A valine on the face of a helix set the character of this site, offering a nonpolar perch with charged residues nearby. It belonged to our target, a BlaI/MecI/CopY family transcriptional regulator from Conexibacter sp. W3-3-2.

Here was the target: MAADDPLPHLHEVQSEIMEVIWRRGEVTVREVLGELNESSDHERAYTTVMTTMRRLHDRGMLERERRGKTDLYRPAVARDVYIVARAQEQVSELVAEYGDVALQHFAAEMAKLDPARRESLRRLARKRA

And here was the starting nanobody: QVQLQESGGGLVQTGGSLRLSCKASGRIFRYGAIAWSRQAPGKQREFVASILNLLGDTYYSGSVKGRFTVSRDNAKETVYLQMNDLKPEDSAVYYCAASNSFEGPLDLEFYRYWGRGTQVTVSS

Predicted complex (target, then binder):
Amino acid sequence: MAADDPLPHLHEVQSEIMEVIWRRGEVTVREVLGELNESSDHERAYTTVMTTMRRLHDRGMLERERRGKTDLYRPAVARDVYIVARAQEQVSELVAEYGDVALQHFAAEMAKLDPARRESLRRLARKRA
Amino acid sequence: QVQLQESGGGLVQTGGSLRLSCKASGRIFRYGAIAWSRQAPGKQREFVASILNLLGDTYYSGSVKGRFTVSRDNAKETVYLQMNDLKPEDSAVYYCAASNSFEGPLDLEFYRYWGRGTQVTVSS
């Protein structure tokens, strides 16, 4: 996966796996499987988790290190970075596709926010301009 | 997978300038926080400056603020430290470091990946 490619959207299973890994830091496939199956009424197969983690690694979401006969995975980016990166990409895509119509809808949504939240967002935008 | 390579160190006279480079491979450049730290002989490692590449925010220690500038070149995947008005107290090994999180941009304990360092020596 090229370094310039945007971080991918995460589907339900991928998101669940990433949430476990972001909480734990460094994990094996088996550790992720155990946590998912403890907290779910839907039991996942080992091969499903293994294949998904390998794909997440190939798409730049995880780093993998072989230690002995076990692969250790850790996040390639932290959760806070992922959220910012995805939000930036999605907003950029909407603006590129729809132009000022997208910006007008963002302005309408801002007008619906309570005043404290709207002002907080306005300050953040000025700080980073 | 994550590799950081510093360059640009050397010998310079007091009042002079020097620019350090940190080439950061992979996604750590685009999505990471990149910091410069330094360590003089017998002293603890100290934070110098950092940049959150995705956001563009920069941070500086008090001892270098106004004299040092951190910047980036996206095409070369390189972060720079421009050091002006150098003083003998700035002599140290300078290290590039990276984090995959935006937490604690001035706190070196959040930086997990480290380069090998480049020597900066400021003569009187």
């Amino acid at each position: 996966m090229a370094a310039d490619d945007p971080l991918p959207h995460l589907h339900e299973v991928q998101s669940e796996i990433m949430e476990v890994i972001w909480r734990r830091g460094e994990v094996t496939v088996r550790e992720v499987l155990g946590e998912l199956n403890e907290s779910s009424d839907h039991e996942r197969a080992y091969t499903t988790v293994m294949t998904t983690m390998r794909r997440l690694h190939d798409r730049g979401m995880l780093e993998r290190e072989r230690r002995g006969k076990t692969d250790l995975y850790r996040p390639a980016v932290a959760r806070d970075v992922y959220i910012v990166a995805r939000a930036q990409e999605q907003v950029s895509e909407l603006v590129a596709e729809y132009g000022d119509v997208a910006l007008q809808h963002f302005a309408a949504e801002m007008a619906k926010l309570d005043p404290a939240r709207r002002e907080s967002l306005r300050r953040l935008a000025r700080k980073r301009a | 997978q994550v590799q950081l390579q510093e360059s640009g160190g050397g010998l310079v006279q007091t009042g002079g300038s020097l620019r350090l480079s940190c080439k950061a491979s992979g996604r750590i450049f685009r999505y990471g926080a990149i910091a410069w730290s330094r360590q003089a002989p017998g002293k603890q490692r100290e934070f110098v400056a950092s940049i959150l590449n995705l956001l563009g925010d920069t941070y500086y220690s008090g001892s270098v603020k106004g004299r040092f500038t951190v910047s980036r070149d996206n095409a070369k995947e390189t972060v720079y430290l421009q050091m002006n008005d150098l003083k003998p107290e700035d002599s140290a090994v300078y290290y590039c470091a990276a984090s995959n999180s935006f937490e604690g941009p001035l706190d070196l304990e959040f930086y997990r990946y480290w380069g090998r360092g480049t020597q900066v020596t400021v003569s009187s």

Every structure and binding verdict came from prediction, with no experiment behind it. Numbering ran sequentially along each chain, without an antibody scheme.

That valine was the target's V84, and the nanobody's L54, L55 and F102 gathered around it. Elsewhere, CDR1 lay against the target's N-terminal stretch, and CDR3 ran alongside target residues P75 to A78. Each round mutated the current lead, and only a predicted improvement was carried forward.

## Round 1

With Y31→L + L54→K, predicted affinity fell sharply. In CDR1, Y31 had hydrogen-bonded to the target's L7 backbone and rested against L7, V81 and A85. In CDR2, L54 had covered the target's V84, A85 and Q88. The variant had no reliable pose. Losing the ring or putting a charge on nonpolar surface could each have been responsible.

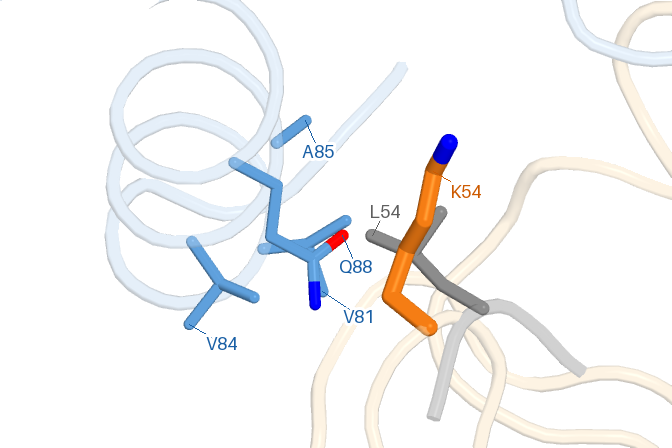
L54→K is shown beside target V81, V84, A85 and Q88, with the old side chain gray, the new one orange and target residues blue. These views use one predicted model apiece and draw its polar contacts as dashes; only those that persist from model to model count as bonds in the text.

## Round 2

L55→Y + F102→Y left predicted affinity about the same. In CDR2, Y55 kept leucine's contacts with the target's V84 and R128 and added Q88. In CDR3, Y102 held its backbone hydrogen bond to the target's D80 and its contact with V81, but let go of V84. Both sites apparently had room for tyrosine, though neither mutation was kept.

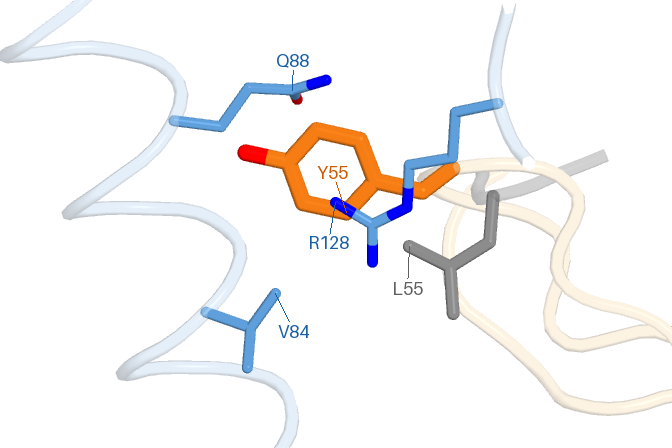
L55→Y is shown with target V84, Q88 and R128.

## Round 3

Y31→F + S101→F was strongly disfavored by the calculation. The first mutation removed the hydroxyl from a residue that had bonded to the target's L7 backbone. The second put a large ring in CDR3, where serine had only grazed the target's A78, D80 and V81. Crowding was plausible, but there was no dependable pose to confirm it.

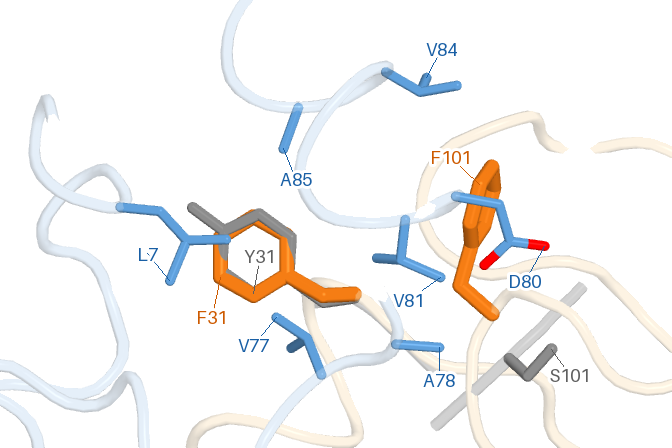
Y31→F + S101→F is laid onto the earlier design's pose, near target L7, A78, D80, V81 and A85.

## Round 4

Predicted affinity decreased steeply with R30→S + N100→Q. R30, in CDR1, had hydrogen-bonded to the target's D4 backbone. N100, in CDR3, had bonded to the target's P75 backbone, leaned on A76 and V77, and paired backbone to backbone with A78. The variant could not be placed with confidence. Serine may have been too short for its job, or glutamine too long.

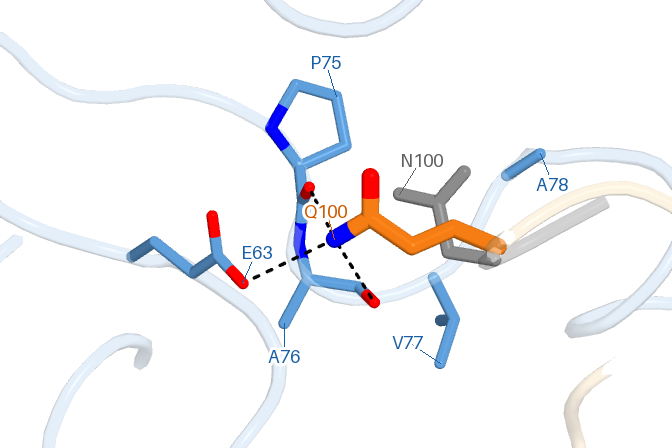
N100→Q appears beside target E63, P75, A76, V77 and A78.

## Round 5

The calculation was essentially indifferent to L54→V + F102→Y. The smaller V54 still reached the target's V84, A85 and Q88, and added a backbone hydrogen bond to Q88. Y102 preserved phenylalanine's contacts with the target's D80, V81 and V84, while the binder's Y31 slipped off V81. These small trades seemed to balance, and the starting design remained the current lead.

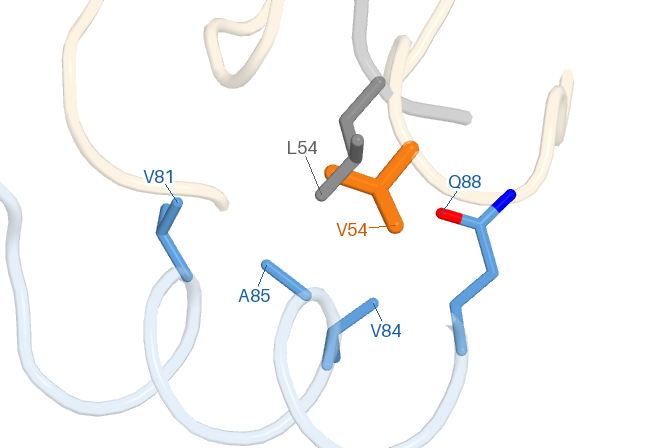
L54→V is shown against target V81, V84, A85 and Q88.

## Round 6

R30→F + N100→L made little difference to predicted affinity. F30 touched the target's A2 in place of arginine's bond to D4. L100 lost the bond to the target's P75 but kept the contacts with A76 and V77 and the backbone pairing with A78.

CDR1 also rearranged. Its R27 traded the target's D5 backbone for those of P6 and R59, and its Y31 gained the target's P6 while losing V81 and the L7 bond. That suggested these polar contacts were negotiable.

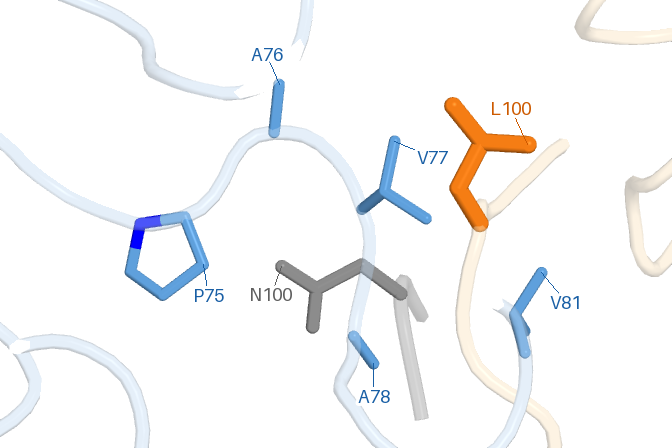
N100→L appears with target P75, A76, V77, A78 and V81.

## Round 7

N53→L + F102→W was predicted to impair binding. N53, in CDR2, had made no lasting target contact, whereas F102 had sat on the target's V81 and V84. No trustworthy pose emerged. Tryptophan may have been too bulky there, although a change in CDR2's shape was also possible.

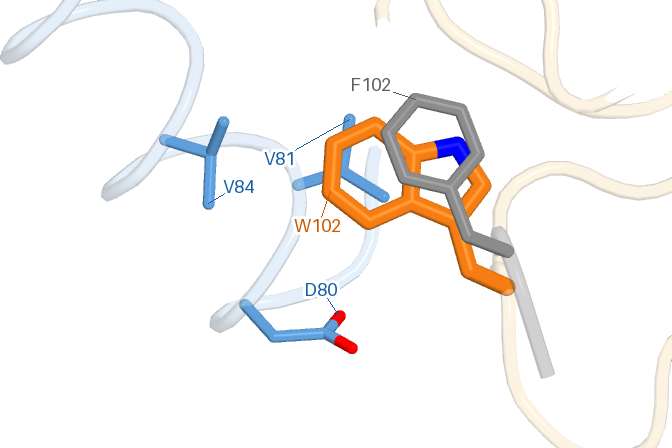
F102→W is shown beside target D80, V81 and V84.

## Round 8

Predicted affinity fell with R30→V + F102→L. Valine had no side-chain donor to replace arginine's bond to the target's D4, and leucine offered the target's V81 and V84 no flat ring. The variant's placement was uncertain, so either loss might have mattered.

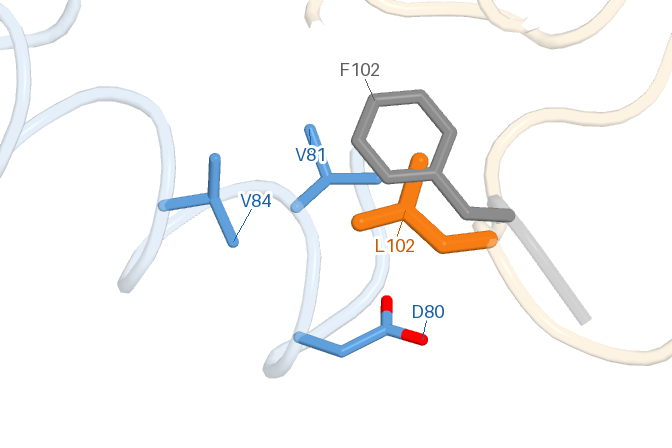
F102→L is shown beside target D80, V81 and V84.

## Round 9

After Y31→F + E103→H, predicted affinity held roughly steady. F31 stayed against the target's L7 and A85, without the L7 hydrogen bond or the V81 contact. In CDR3, H103 only brushed the target's D80, as glutamate had. The tyrosine hydroxyl looked dispensable here, making S101→F the likelier problem in round 3. The current lead was unchanged.

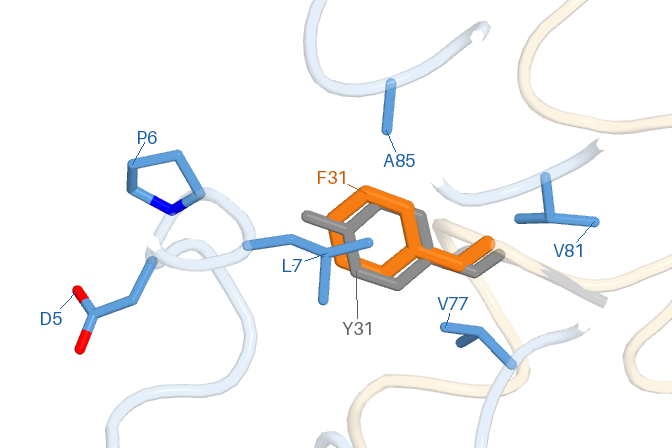
Y31→F appears among target D5, P6, L7, V77, V81 and A85.

## Round 10

L55→D + S101→G was predicted to impair binding severely. L55 had lain against the target's V84 and R128, and S101 had skimmed the target around D80. You might have expected aspartate to pair with that arginine, but no convincing complex formed. A charge beside the target's V84 may have been costly, or glycine may have loosened CDR3.

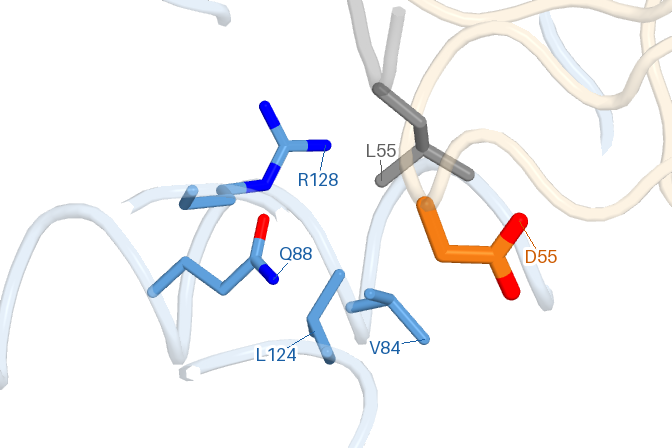
L55→D is shown with target V84, Q88, L124 and R128.

## Round 11

L52→K + F102→L brought a large decrease in predicted affinity. L52, in CDR2, had no consistent target partner, while the other mutation again took the ring off the target's V81 and V84. The pose was unresolved. A second setback with L102 hinted that the ring mattered, though lysine could also have disturbed CDR2.

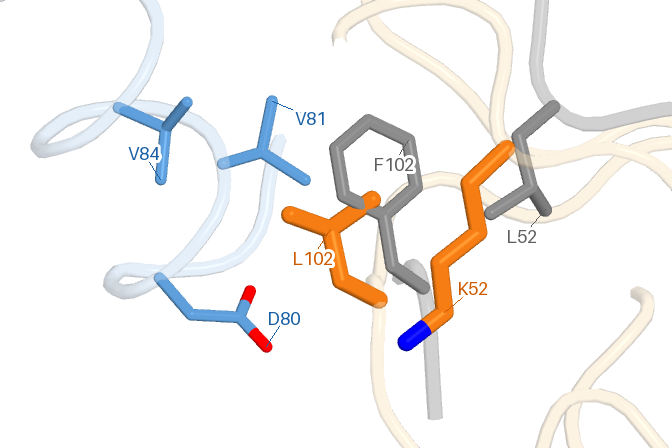
L52→K + F102→L is shown with target D80, V81 and V84.

## Round 12

With F102→Y + Y113→R, predicted affinity rose. In CDR3, Y113 had hydrogen-bonded to the target's E63, and arginine turned that into a salt bridge, despite lying near the target's positive R74. Y102 kept the target's D80 and V81 but lost V84, and the binder's L54 stopped packing against the target's Q88.

Since F102→Y had appeared in two neutral pairs, the salt bridge was the likelier source of the gain, though it was never tested alone. This variant became the current lead.

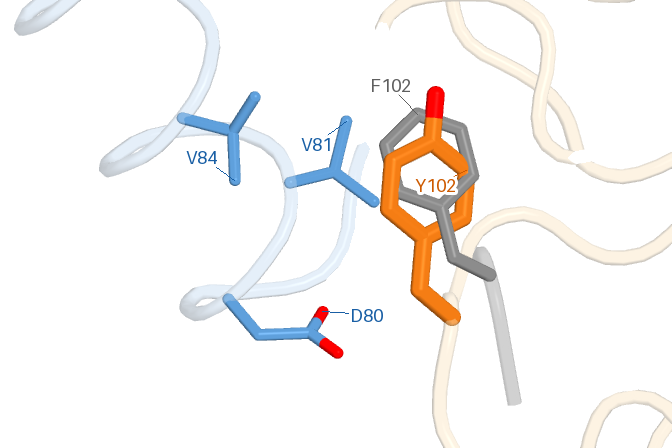
F102→Y appears beside target D80, V81 and V84.

## Round 13

G26→K + R27→M was favored by the calculation. In the current lead's CDR1, G26 had no stable partner and R27 only skimmed the target's A3 and G60. Now K26 rested on that alanine, and M27 settled against both target residues.

The binder's R30 gained a hydrogen bond to the target's D5 backbone, and its S101 gained one to the target's D80. Its Y31 lost the bond to the target's L7, but its framework E77 no longer sat close to the target's like-charged D4. The loop may have seated better overall, and both mutations joined the current lead.

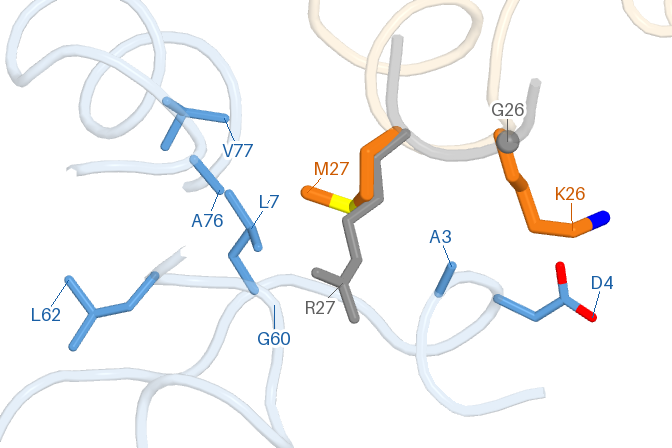
G26→K + R27→M is shown near target A3, D4, L7 and G60.

## Round 14

Predicted affinity fell a long way with L54→F + L55→F. L54 had covered the target's V84 and A85, with a backbone hydrogen bond to Q88, and L55 had spanned the target's V84 and R128. No credible pose remained. Adjacent rings may have been more than this helix face could accommodate.

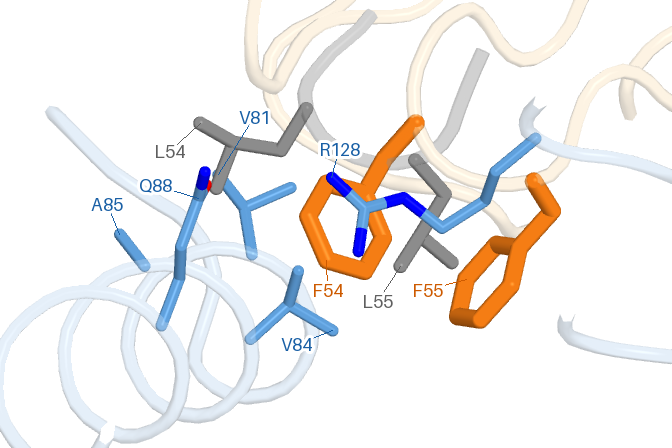
L54→F + L55→F appears against target V81, V84, A85, Q88 and R128.

## Round 15

The calculation heavily disfavored R30→K + N100→D. By now R30 had been bonding to the target's backbone at A3, D4 and D5, a spread that lysine would probably struggle to match. Aspartate, meanwhile, lacked the amide donor suited to the target's P75 backbone and brought a charge toward V77. With no secure pose, I could not separate these explanations.

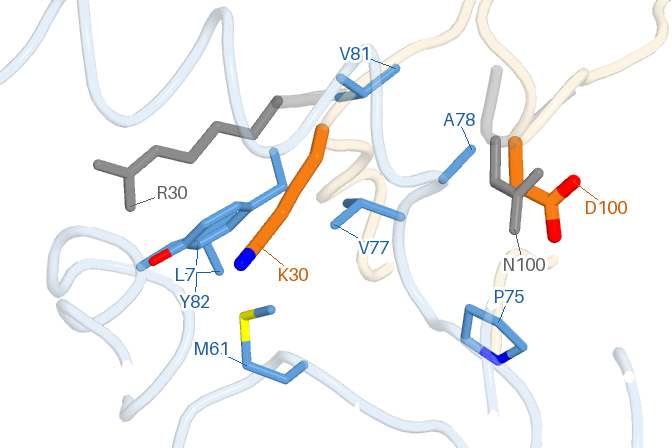
R30→K + N100→D is laid onto the earlier design's pose, near target L7, P75, V77 and A78.

## Round 16

K26→G + L54→V decreased predicted affinity greatly. Glycine gave up the contact with the target's A3, while V54 kept leucine's contacts and added packing against the target's Q88. The binder's M27 reached the target's L7, and its Y31 bonded to the target's D5 and L7 backbone but left V77.

Those contacts did not explain so large a fall. L54→V had been tolerated in round 5, which pointed toward the loss of K26, although that was on an earlier lead.

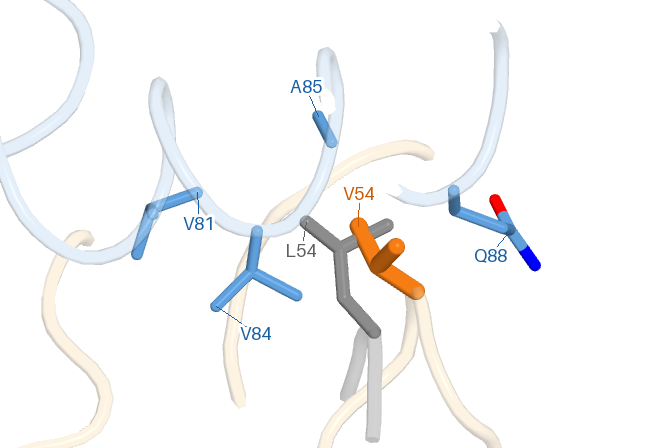
L54→V is shown with target V81, V84, A85 and Q88.

## Round 17

For L55→Q + Y102→V, the prediction was badly impaired binding. Glutamine put a polar amide where leucine had met the target's V84 and R128, and valine removed the ring that had covered the target's V81. The complex could not be modelled reliably, perhaps because both mutations thinned the nonpolar contact.

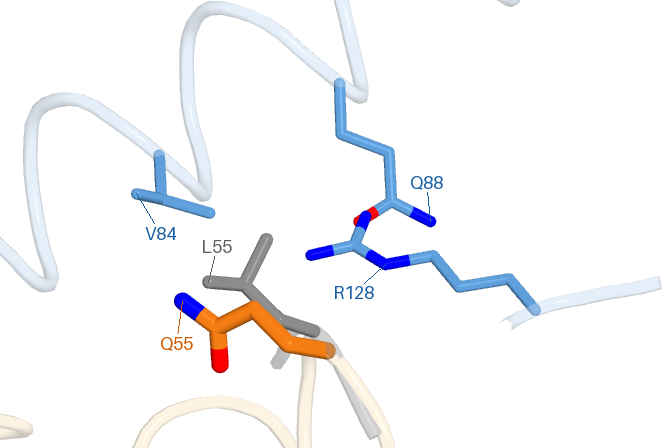
L55→Q appears beside target V84, Q88 and R128.

## Round 18

With Y31→F + L55→F, predicted affinity fell steeply. Y31 had nestled against the target's L7, V77 and A85, and L55 against the target's V84 and R128. The variant found no clear pose. This was puzzling, because the starting design had tolerated both F31 and Y55. The current lead may have been less forgiving, but the contacts did not settle it.

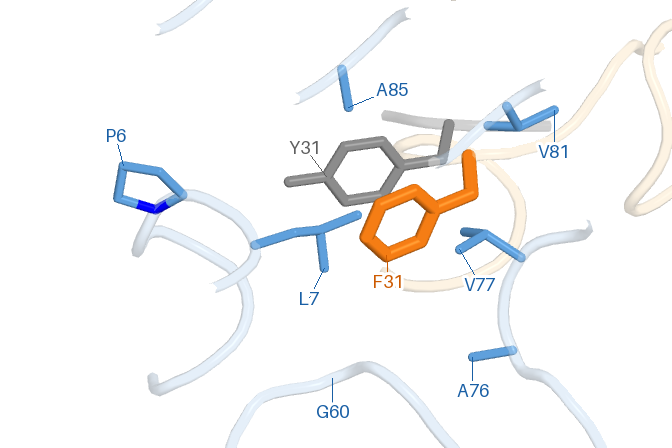
Y31→F is laid onto the earlier design's pose, near target P6, L7, V77, V81 and A85.

## What the target wanted

The best design came from round 13 and carried G26→K + R27→M + F102→Y + Y113→R. Its predicted affinity was far above that of the start, with moderate confidence in the modelled interface.

Here was its sequence: QVQLQESGGGLVQTGGSLRLSCKASKMIFRYGAIAWSRQAPGKQREFVASILNLLGDTYYSGSVKGRFTVSRDNAKETVYLQMNDLKPEDSAVYYCAASNSYEGPLDLEFYRRWGRGTQVTVSS

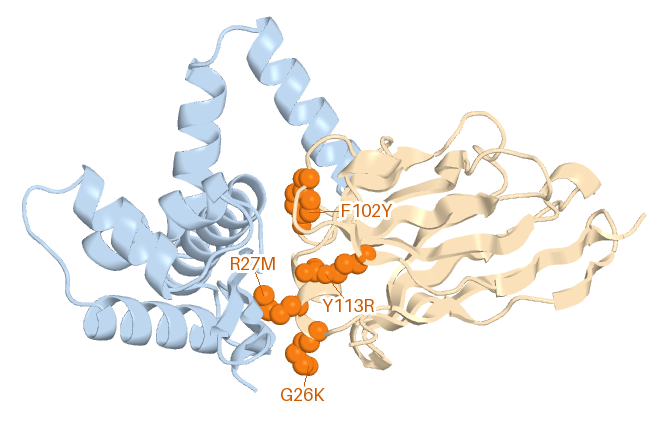
The whole final complex is shown with the target pale blue, the binder pale orange and side chains that differ from the start as orange spheres.

So what should you take away? At the center, the predictions favored nonpolar cover for the target's V81, V84 and A85. In the binder, that meant an aromatic ring at 31, leucines at 54 and 55, and phenylalanine or tyrosine at 102. CDR3 supplied backbone hydrogen bonds to the target's A78 and D80, with a small serine at 101 and asparagine at 100, where leucine was also tolerated.

At the edges, the favored design paired binder R113 with target E63 and retained the salt bridge from binder D57 to target R128. Its K26 and M27 lay against the target's A3, while its R30 held the neighboring target backbone.

The calculation disfavored variants with a charge at binder position 54, 55 or 100, glutamine at 55 or 100, phenylalanine at 54 or 55, phenylalanine or glycine at 101, and tryptophan or an aliphatic side chain at 102. Because mutations always came in pairs, each of those warnings remained an inference. Overall, the predictions favored a closely fitted nonpolar center, with backbone hydrogen bonds and complementary charges around it.